# A helical minibinder on a winged helix-turn-helix regulator

The surface covered by the binder was a long, largely helical and largely nonpolar strip on a winged helix-turn-helix transcriptional regulator from Hymenobacter bucti. Leucines, valines, a methionine and a tryptophan lined it, with histidines at one end and charged residues toward the other.

Target sequence: MANGSTLLVGIAQGIQRPSALQRMLPSATRRVLNVQLTELEHHGLVSKTIFAELPPRVEYELTDLGRSLLPVIEVMEQWGNTHRTALEQALAGNLAELPN

Starting binder sequence: SRRERLERYLRAAEEIKEEFESADRRLTRIFRRQVRRRGDSERTERFIRLLRALKRELEDQIREVQRYIDELRRRLRRQ

The two are predicted to dock like this:
Amino acid sequence: MANGSTLLVGIAQGIQRPSALQRMLPSATRRVLNVQLTELEHHGLVSKTIFAELPPRVEYELTDLGRSLLPVIEVMEQWGNTHRTALEQALAGNLAELPN
Amino acid sequence: SRRERLERYLRAAEEIKEEFESADRRLTRIFRRQVRRRGDSERTERFIRLLRALKRELEDQIREVQRYIDELRRRLRRQ
Repeated sequence: MANGSTLLVGIAQGIQRPSALQRMLPSATRRVLNVQLTELEHHGLVSKTIFAELPPRVEYELTDLGRSLLPVIEVMEQWGNTHRTALEQALAGNLAELPN
Repeated sequence: SRRERLERYLRAAEEIKEEFESADRRLTRIFRRQVRRRGDSERTERFIRLLRALKRELEDQIREVQRYIDELRRRLRRQ
């Protein structure tokens, strides 16, 4: 899921509530966010705590497995978001002259 | 110059590949620890399946970066 690595990074930084996590992902609806958090919990990467309040407060934390996997996910995300595009553009530009 | 730009891109691609190979070693270590725990729970089995999928994707990314490295080296030989 495209948002999964962003969610894990946010939770690792102490952003634990779904509402705060949604502000990091303004293009995602609350429903989509909740589905993605449930999948992360299903895979054992995060754990959910429900506090008895009115209305109930929900907070997420990384599990030990989630913490161990995070560096791998971050490297893979950097490739998809930044490095691949830069290299593709550089090589496509070599069919025409590169700037500089 | 054009040659200098290609050399910068090549160094960047080689650094990315090194980062991927380091991540691959970490993923392999995590995978091996989880395989020792097979059968402990359904959650462990789901996590192992996730690790296998990530391993395949990372290996695909390493191959893709290698293709860019090979192309950059080919272009530098023509300079």

The 79-residue binder laid two helices along this strip, from the target's His42 past Trp79 to Asn94. Each mutant was compared with the baseline, the best design up to that point. All structures and binding outcomes here are predictions, with no measurements behind them.

## I30N and E64S

In summary, I30N with E64S was a large predicted setback. In the first helix, binder Ile30 had rested against target Ser68 and Leu69, whereas asparagine only hydrogen-bonded to Ser68. In the second, binder Glu64 had formed a salt bridge with target Arg84, which the short, neutral serine could not replace. Either loss may have mattered, and the original baseline stood.

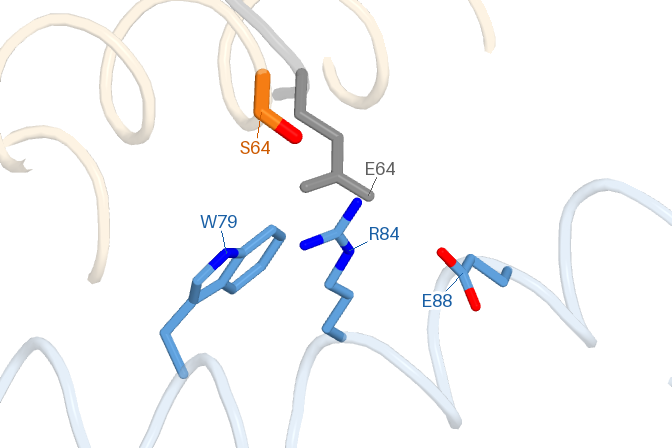
E64S beside target Trp79, Arg84 and Glu88, with the old side chain gray, the new one orange and target residues blue. Only one of the repeated predictions is pictured each time, with dashes for its possible hydrogen bonds; the text follows the consensus of the predictions, so the two can differ.

## Y9D and R46A

What Y9D and R46A did to predicted binding was weaken it. Binder Tyr9 had covered target Leu87 and Ala90, a nonpolar patch ill suited to aspartate, which found no lasting partner. Binder Arg46 had hydrogen-bonded to target His42, including its backbone, while alanine merely touched it. Neither swap was kept.

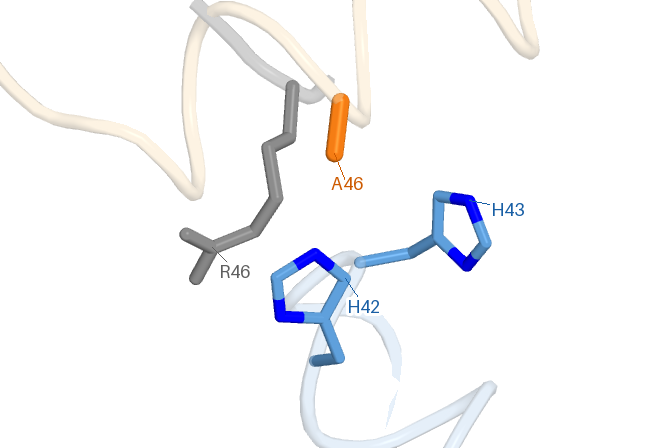
R46A beside target His42 and His43.

## R46Q and L50T

Our calculations indicated that R46Q with L50T disfavored complex formation. Glutamine at binder position 46 scarcely reached target His42. One turn along, binder Leu50 had lain against target His43 and Leu45; threonine hydrogen-bonded to His43 but left Leu45. The new bond apparently did not repay the losses, and both swaps were dropped.

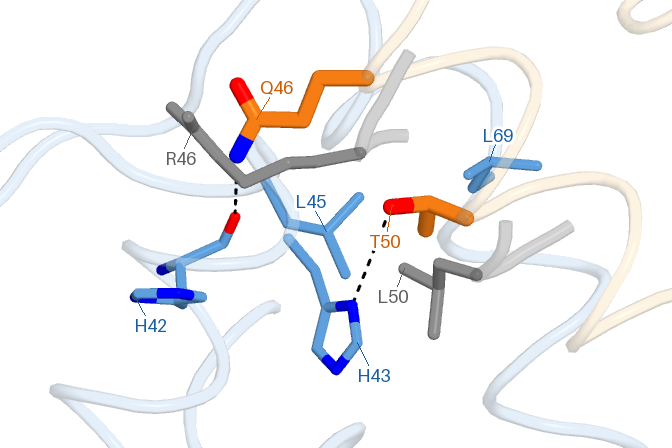
R46Q and L50T with target His42, His43, Leu45 and Leu69.

## L50H and E57Y

With L50H and E57Y, predicted binding went down sharply. Binder His50 retained target His43 but, like threonine, lost Leu45, suggesting that polar side chains fitted this spot poorly. Binder Tyr57 touched target Met76, as glutamate had. Binder Leu27 and Leu54 also lost nonpolar contacts, so the cause may have been distributed. The baseline was unchanged.

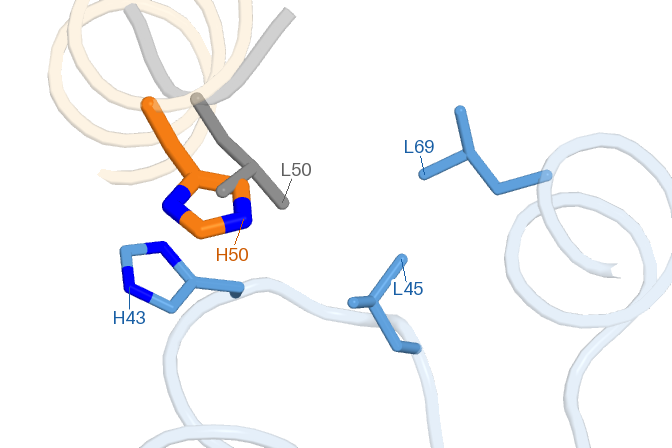
L50H among target His43, Leu45 and Leu69.

## R2S and R75W

Provided R2S and R75W were present, the binder's hold was expected to loosen. Near the binder's two ends, Arg2 and Arg75 had hydrogen-bonded to the backbone of target Asn94 and Leu91, respectively. Serine only grazed target Leu95, and tryptophan, for all its bulk, hardly met Leu91. Losing either bond could have contributed, and the pair was discarded.

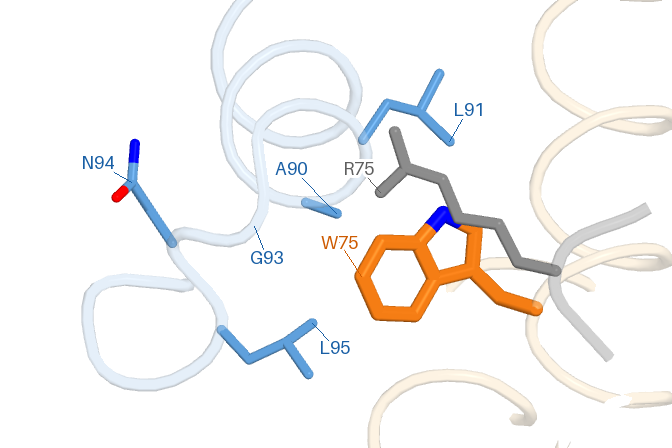
R75W near target Ala90, Leu91, Gly93, Asn94 and Leu95.

## F20M and A23Y

Taken together, F20M and A23Y were a computed setback. Methionine preserved binder Phe20's contacts with target Val75 and Trp79. Tyrosine kept binder Ala23's contacts with target Val72 and Val75 and added Pro71, but binder Arg26 lost Pro71 and Val72, and binder Ile30 lost Leu69. The large ring may have displaced its neighbors. Neither swap was retained.

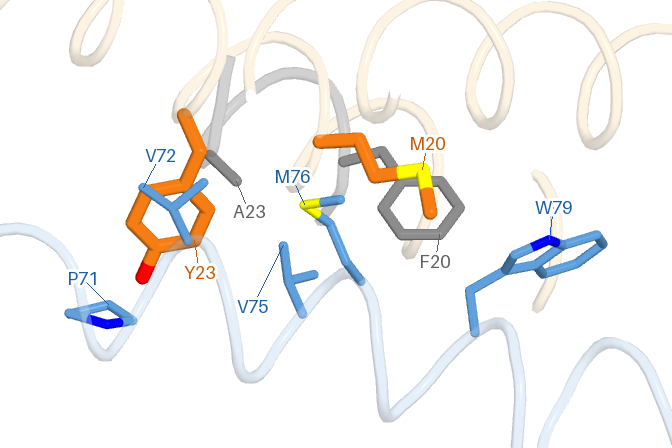
A23Y and F20M against target Pro71, Val72, Val75, Met76 and Trp79.

## R46M and L54I

The modelled effect of R46M and L54I was to weaken binding. Binder Met46 lay against target His42 but could not donate arginine's hydrogen bonds. Binder Ile54 met target Leu69 and Met76 just as leucine had, making position 46 the likelier cause. New contacts near the binder's N-terminus did not rescue the mutant, which was set aside.

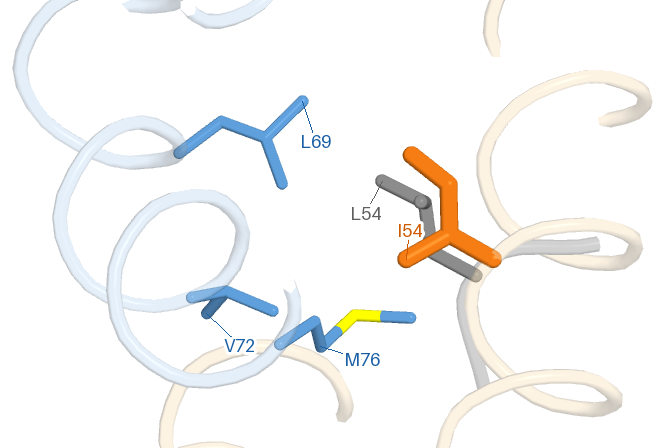
L54I beside target Leu69, Val72 and Met76.

## A23S and R46H

The calculations suggested that A23S with R46H worked against complex formation. Binder Ser23 brought a hydroxyl to a nonpolar patch, keeping target Val72 but losing Val75. Binder His46 touched target His42 without hydrogen-bonding to it. Those bonds had now vanished with alanine, glutamine, methionine and histidine, which pointed to a need for arginine's reach and donor groups. The baseline remained.

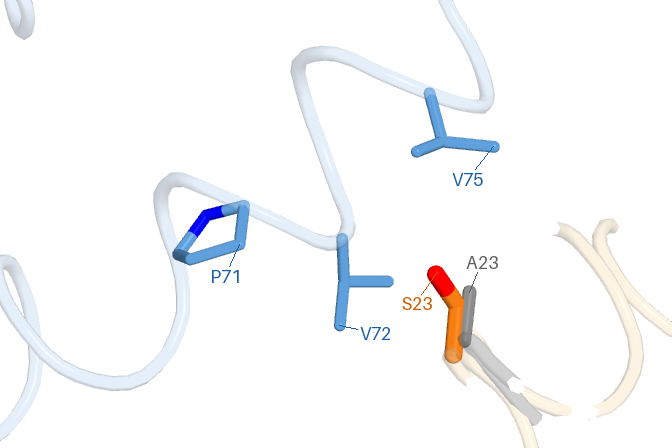
A23S facing target Pro71, Val72 and Val75.

## Q61N and Y68M

On introducing Q61N and Y68M, predicted binding went up. Binder Gln61 had touched target Met76 and Trp79; the shorter asparagine gave up Met76 and hydrogen-bonded to Trp79. Binder Met68 kept tyrosine's contacts with target Trp79, Leu87 and Leu91, while shedding its contact and hydrogen bond with Glu88. A flexible nonpolar chain may have suited this hollow, although the two swaps' contributions could not be separated. Both entered the new baseline.

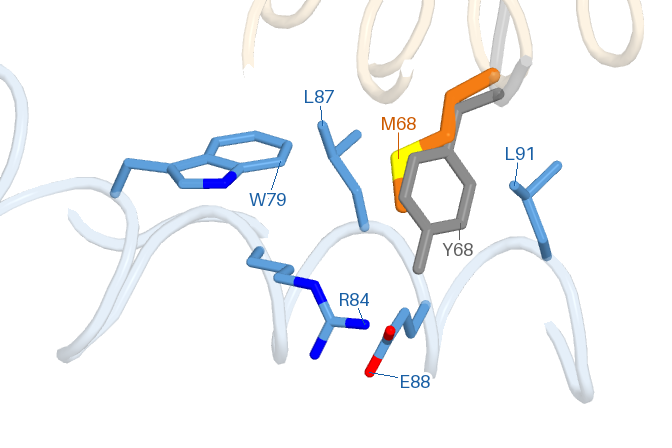
Y68M among target Trp79, Arg84, Leu87, Glu88 and Leu91.

## R26I and N61E

Given R26I and N61E, the binder's hold was predicted to loosen greatly. Binder Arg26 had hydrogen-bonded to the backbone of target Ser68 and leaned on Pro71 and Val72; isoleucine kept only Val72. Binder Glu61 preserved the hydrogen bond to target Trp79 and gained a salt bridge with Arg84, yet binder Leu54 lost target Met76 and binder Glu64 lost Trp79. The added charge pairing evidently did not compensate, and neither swap was adopted.

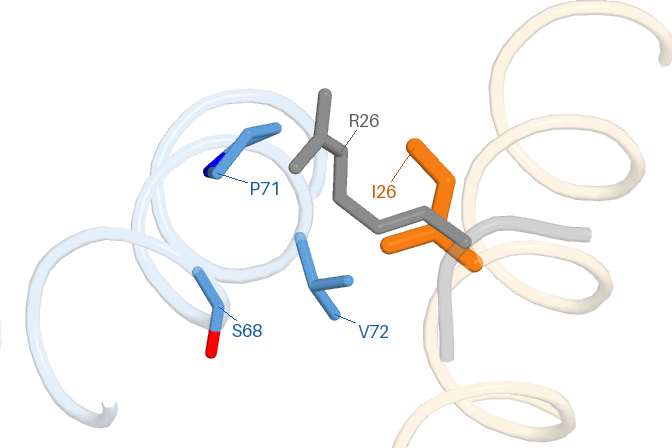
R26I beside target Ser68, Pro71 and Val72.

## A23V and E64R

Overall, A23V with E64R was a predicted setback. Binder Ala23 touched only target Val72 in this baseline, and valine added Val75. Binder Arg64 still lay on target Trp79, but it placed a positive charge beside Arg84, where glutamate had made a salt bridge. Repulsion was a plausible cause, consistent with the earlier serine mutant that also lacked the bridge. The baseline stood.

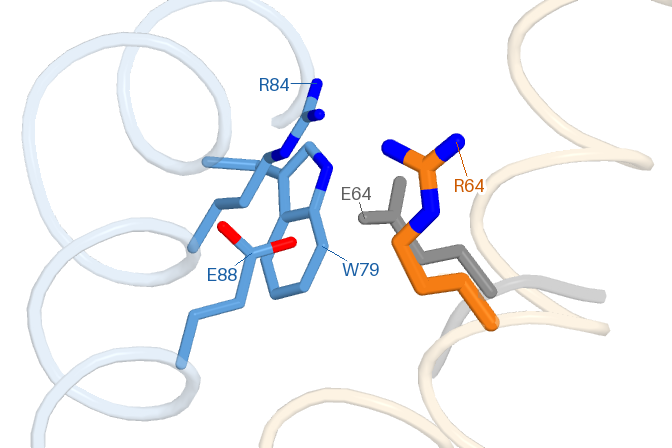
E64R near target Trp79, Arg84 and Glu88.

## F47L and N61E

What F47L and N61E did to computed binding was weaken it severely. Binder Phe47 had spanned target Leu45, Leu65 and Leu69, whereas leucine reached only Leu65. Binder Leu50 lost target Leu45 as well. Binder Glu61 again bonded to target Trp79 and Arg84, and again binder Leu54 came away from target Met76. This recurrence suggested that the glutamate disturbed nearby packing, though it was never tested alone. Both swaps were rejected.

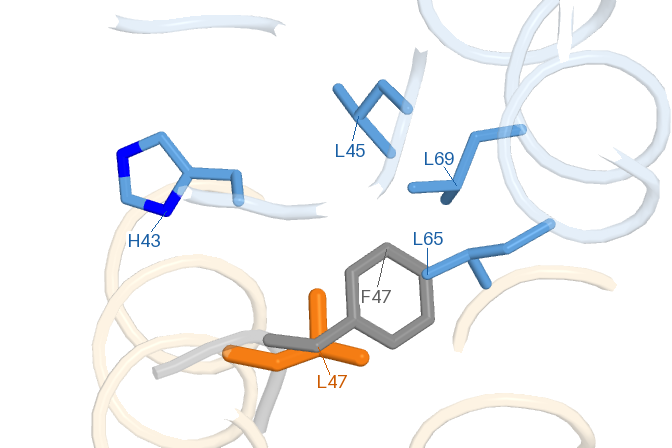
F47L among target His43, Leu45, Leu65 and Leu69.

## F47I and L50F

Our calculations indicated that F47I with L50F favored complex formation. Binder Ile47, like leucine before it, reached only target Leu65, and binder Leu54 lost target Leu69. Binder Phe50, however, kept both target His43 and Leu45. Its broad ring may have filled space vacated at position 47, but the contacts alone did not explain the gain. The pair was carried into the new baseline.

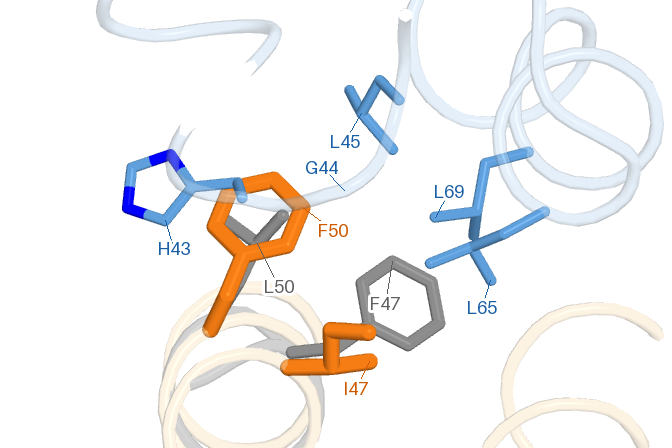
L50F and F47I against target His43, Gly44, Leu45, Leu65 and Leu69.

## A12L and R33A

With A12L and R33A, predicted binding stayed about level. In the first helix, binder Leu12 reached target Leu87, which alanine had not. Binder position 33 had no persistent partner as either arginine or alanine. The extra nonpolar contact brought no evident benefit, so the baseline was retained.

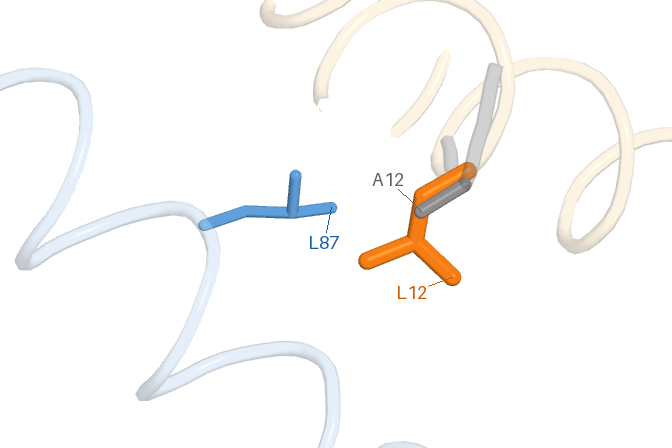
A12L beside target Leu87.

## A12L and F20L

Provided A12L and F20L were present, the binder's grip was expected to hold roughly steady. Binder Leu12 only brushed target Leu87 this time. Binder Leu20 kept phenylalanine's contacts with target Val75 and Trp79, suggesting that an aromatic ring was dispensable there. Binder Arg26 lost its bond to the target backbone, while binder Asn61 regained its bond to target Trp79, missing in this baseline. Neither swap was kept.

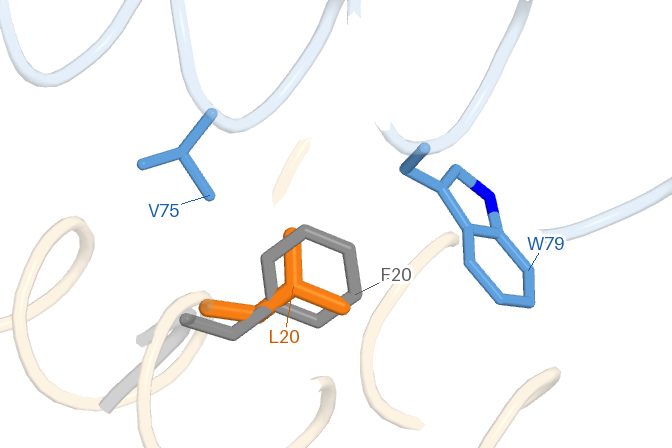
F20L against target Val75 and Trp79.

## R2H and L6P

In sum, R2H with L6P was close to neutral in the predictions. Binder Arg2, by now salt-bridged to target Glu97, gave way to a histidine with no stable contact. Binder Leu6 had skimmed target Asn94, while proline settled against Leu95. Tolerance of both a lost bridge and a helix-breaking residue suggested that this tip contributed little. The baseline stayed.

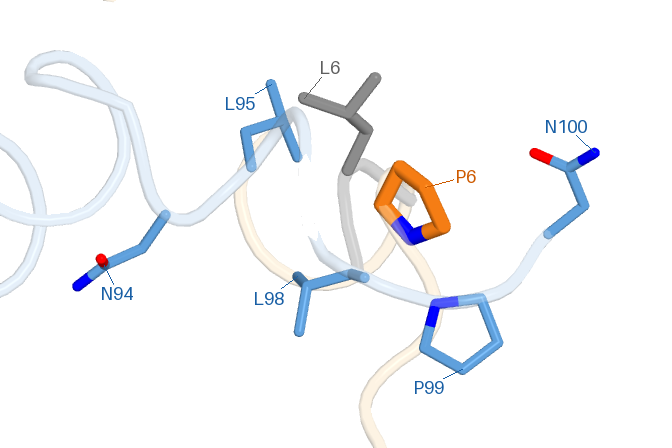
L6P near target Asn94, Leu95, Leu98, Pro99 and Asn100.

## L54I and R78L

The computed effect of L54I and R78L was to leave binding much as it was. Binder Ile54 kept leucine's contact with target Met76, and binder position 78, at the C-terminal end, engaged the target with neither side chain. This supported the inference that Arg46's loss had driven the earlier setback involving L54I. Neither swap was carried forward.

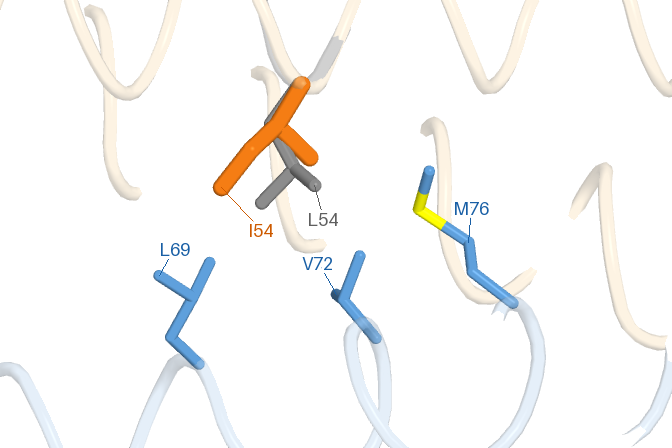
L54I with target Leu69, Val72 and Met76.

## The resulting design

The best design combined Q61N, Y68M, F47I and L50F. It was predicted to bind far better than the starting design, and its interface was modelled with confidence.

Final binder sequence: SRRERLERYLRAAEEIKEEFESADRRLTRIFRRQVRRRGDSERTERIIRFLRALKRELEDNIREVQRMIDELRRRLRRQ

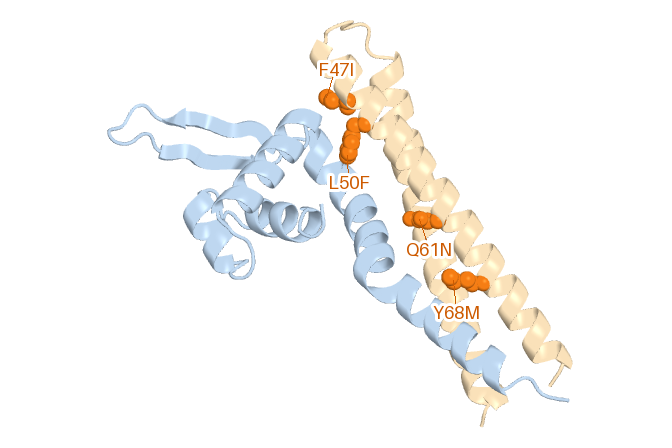
The whole final complex, with the target pale blue, the binder pale orange and the side chains that differ from the start as orange spheres.

## What this target wants from a binder

Because the swaps came in pairs, preferences at single positions remained inferences. The predictions favored continuous nonpolar cover: binder Phe50, paired with Ile47, over target His43, Leu45 and Leu65; Ile30 on target Leu69; leucine or isoleucine at 54 on target Met76; phenylalanine or leucine at 20 on target Val75 and Trp79; and Met68 among target Trp79, Leu87 and Leu91. The small binder Ala23 was never bettered opposite target Val72.

Among polar residues, they favored binder Arg46 bonding to target His42 and binder Glu64 pairing with target Arg84. The neutral binder Asn61 was preferred against target Trp79, although its hydrogen bond came and went and was absent from the final model. Binder Arg26 and Arg75, both reaching the target backbone, also seemed worth keeping.

The predictions argued against polar replacements at binder positions 9, 23, 30 and 50, a bulky ring at 23, glutamate at 61, a positive charge at 64, and giving up Arg46. Binder positions 2, 6, 12, 33 and 78 appeared to offer the most freedom.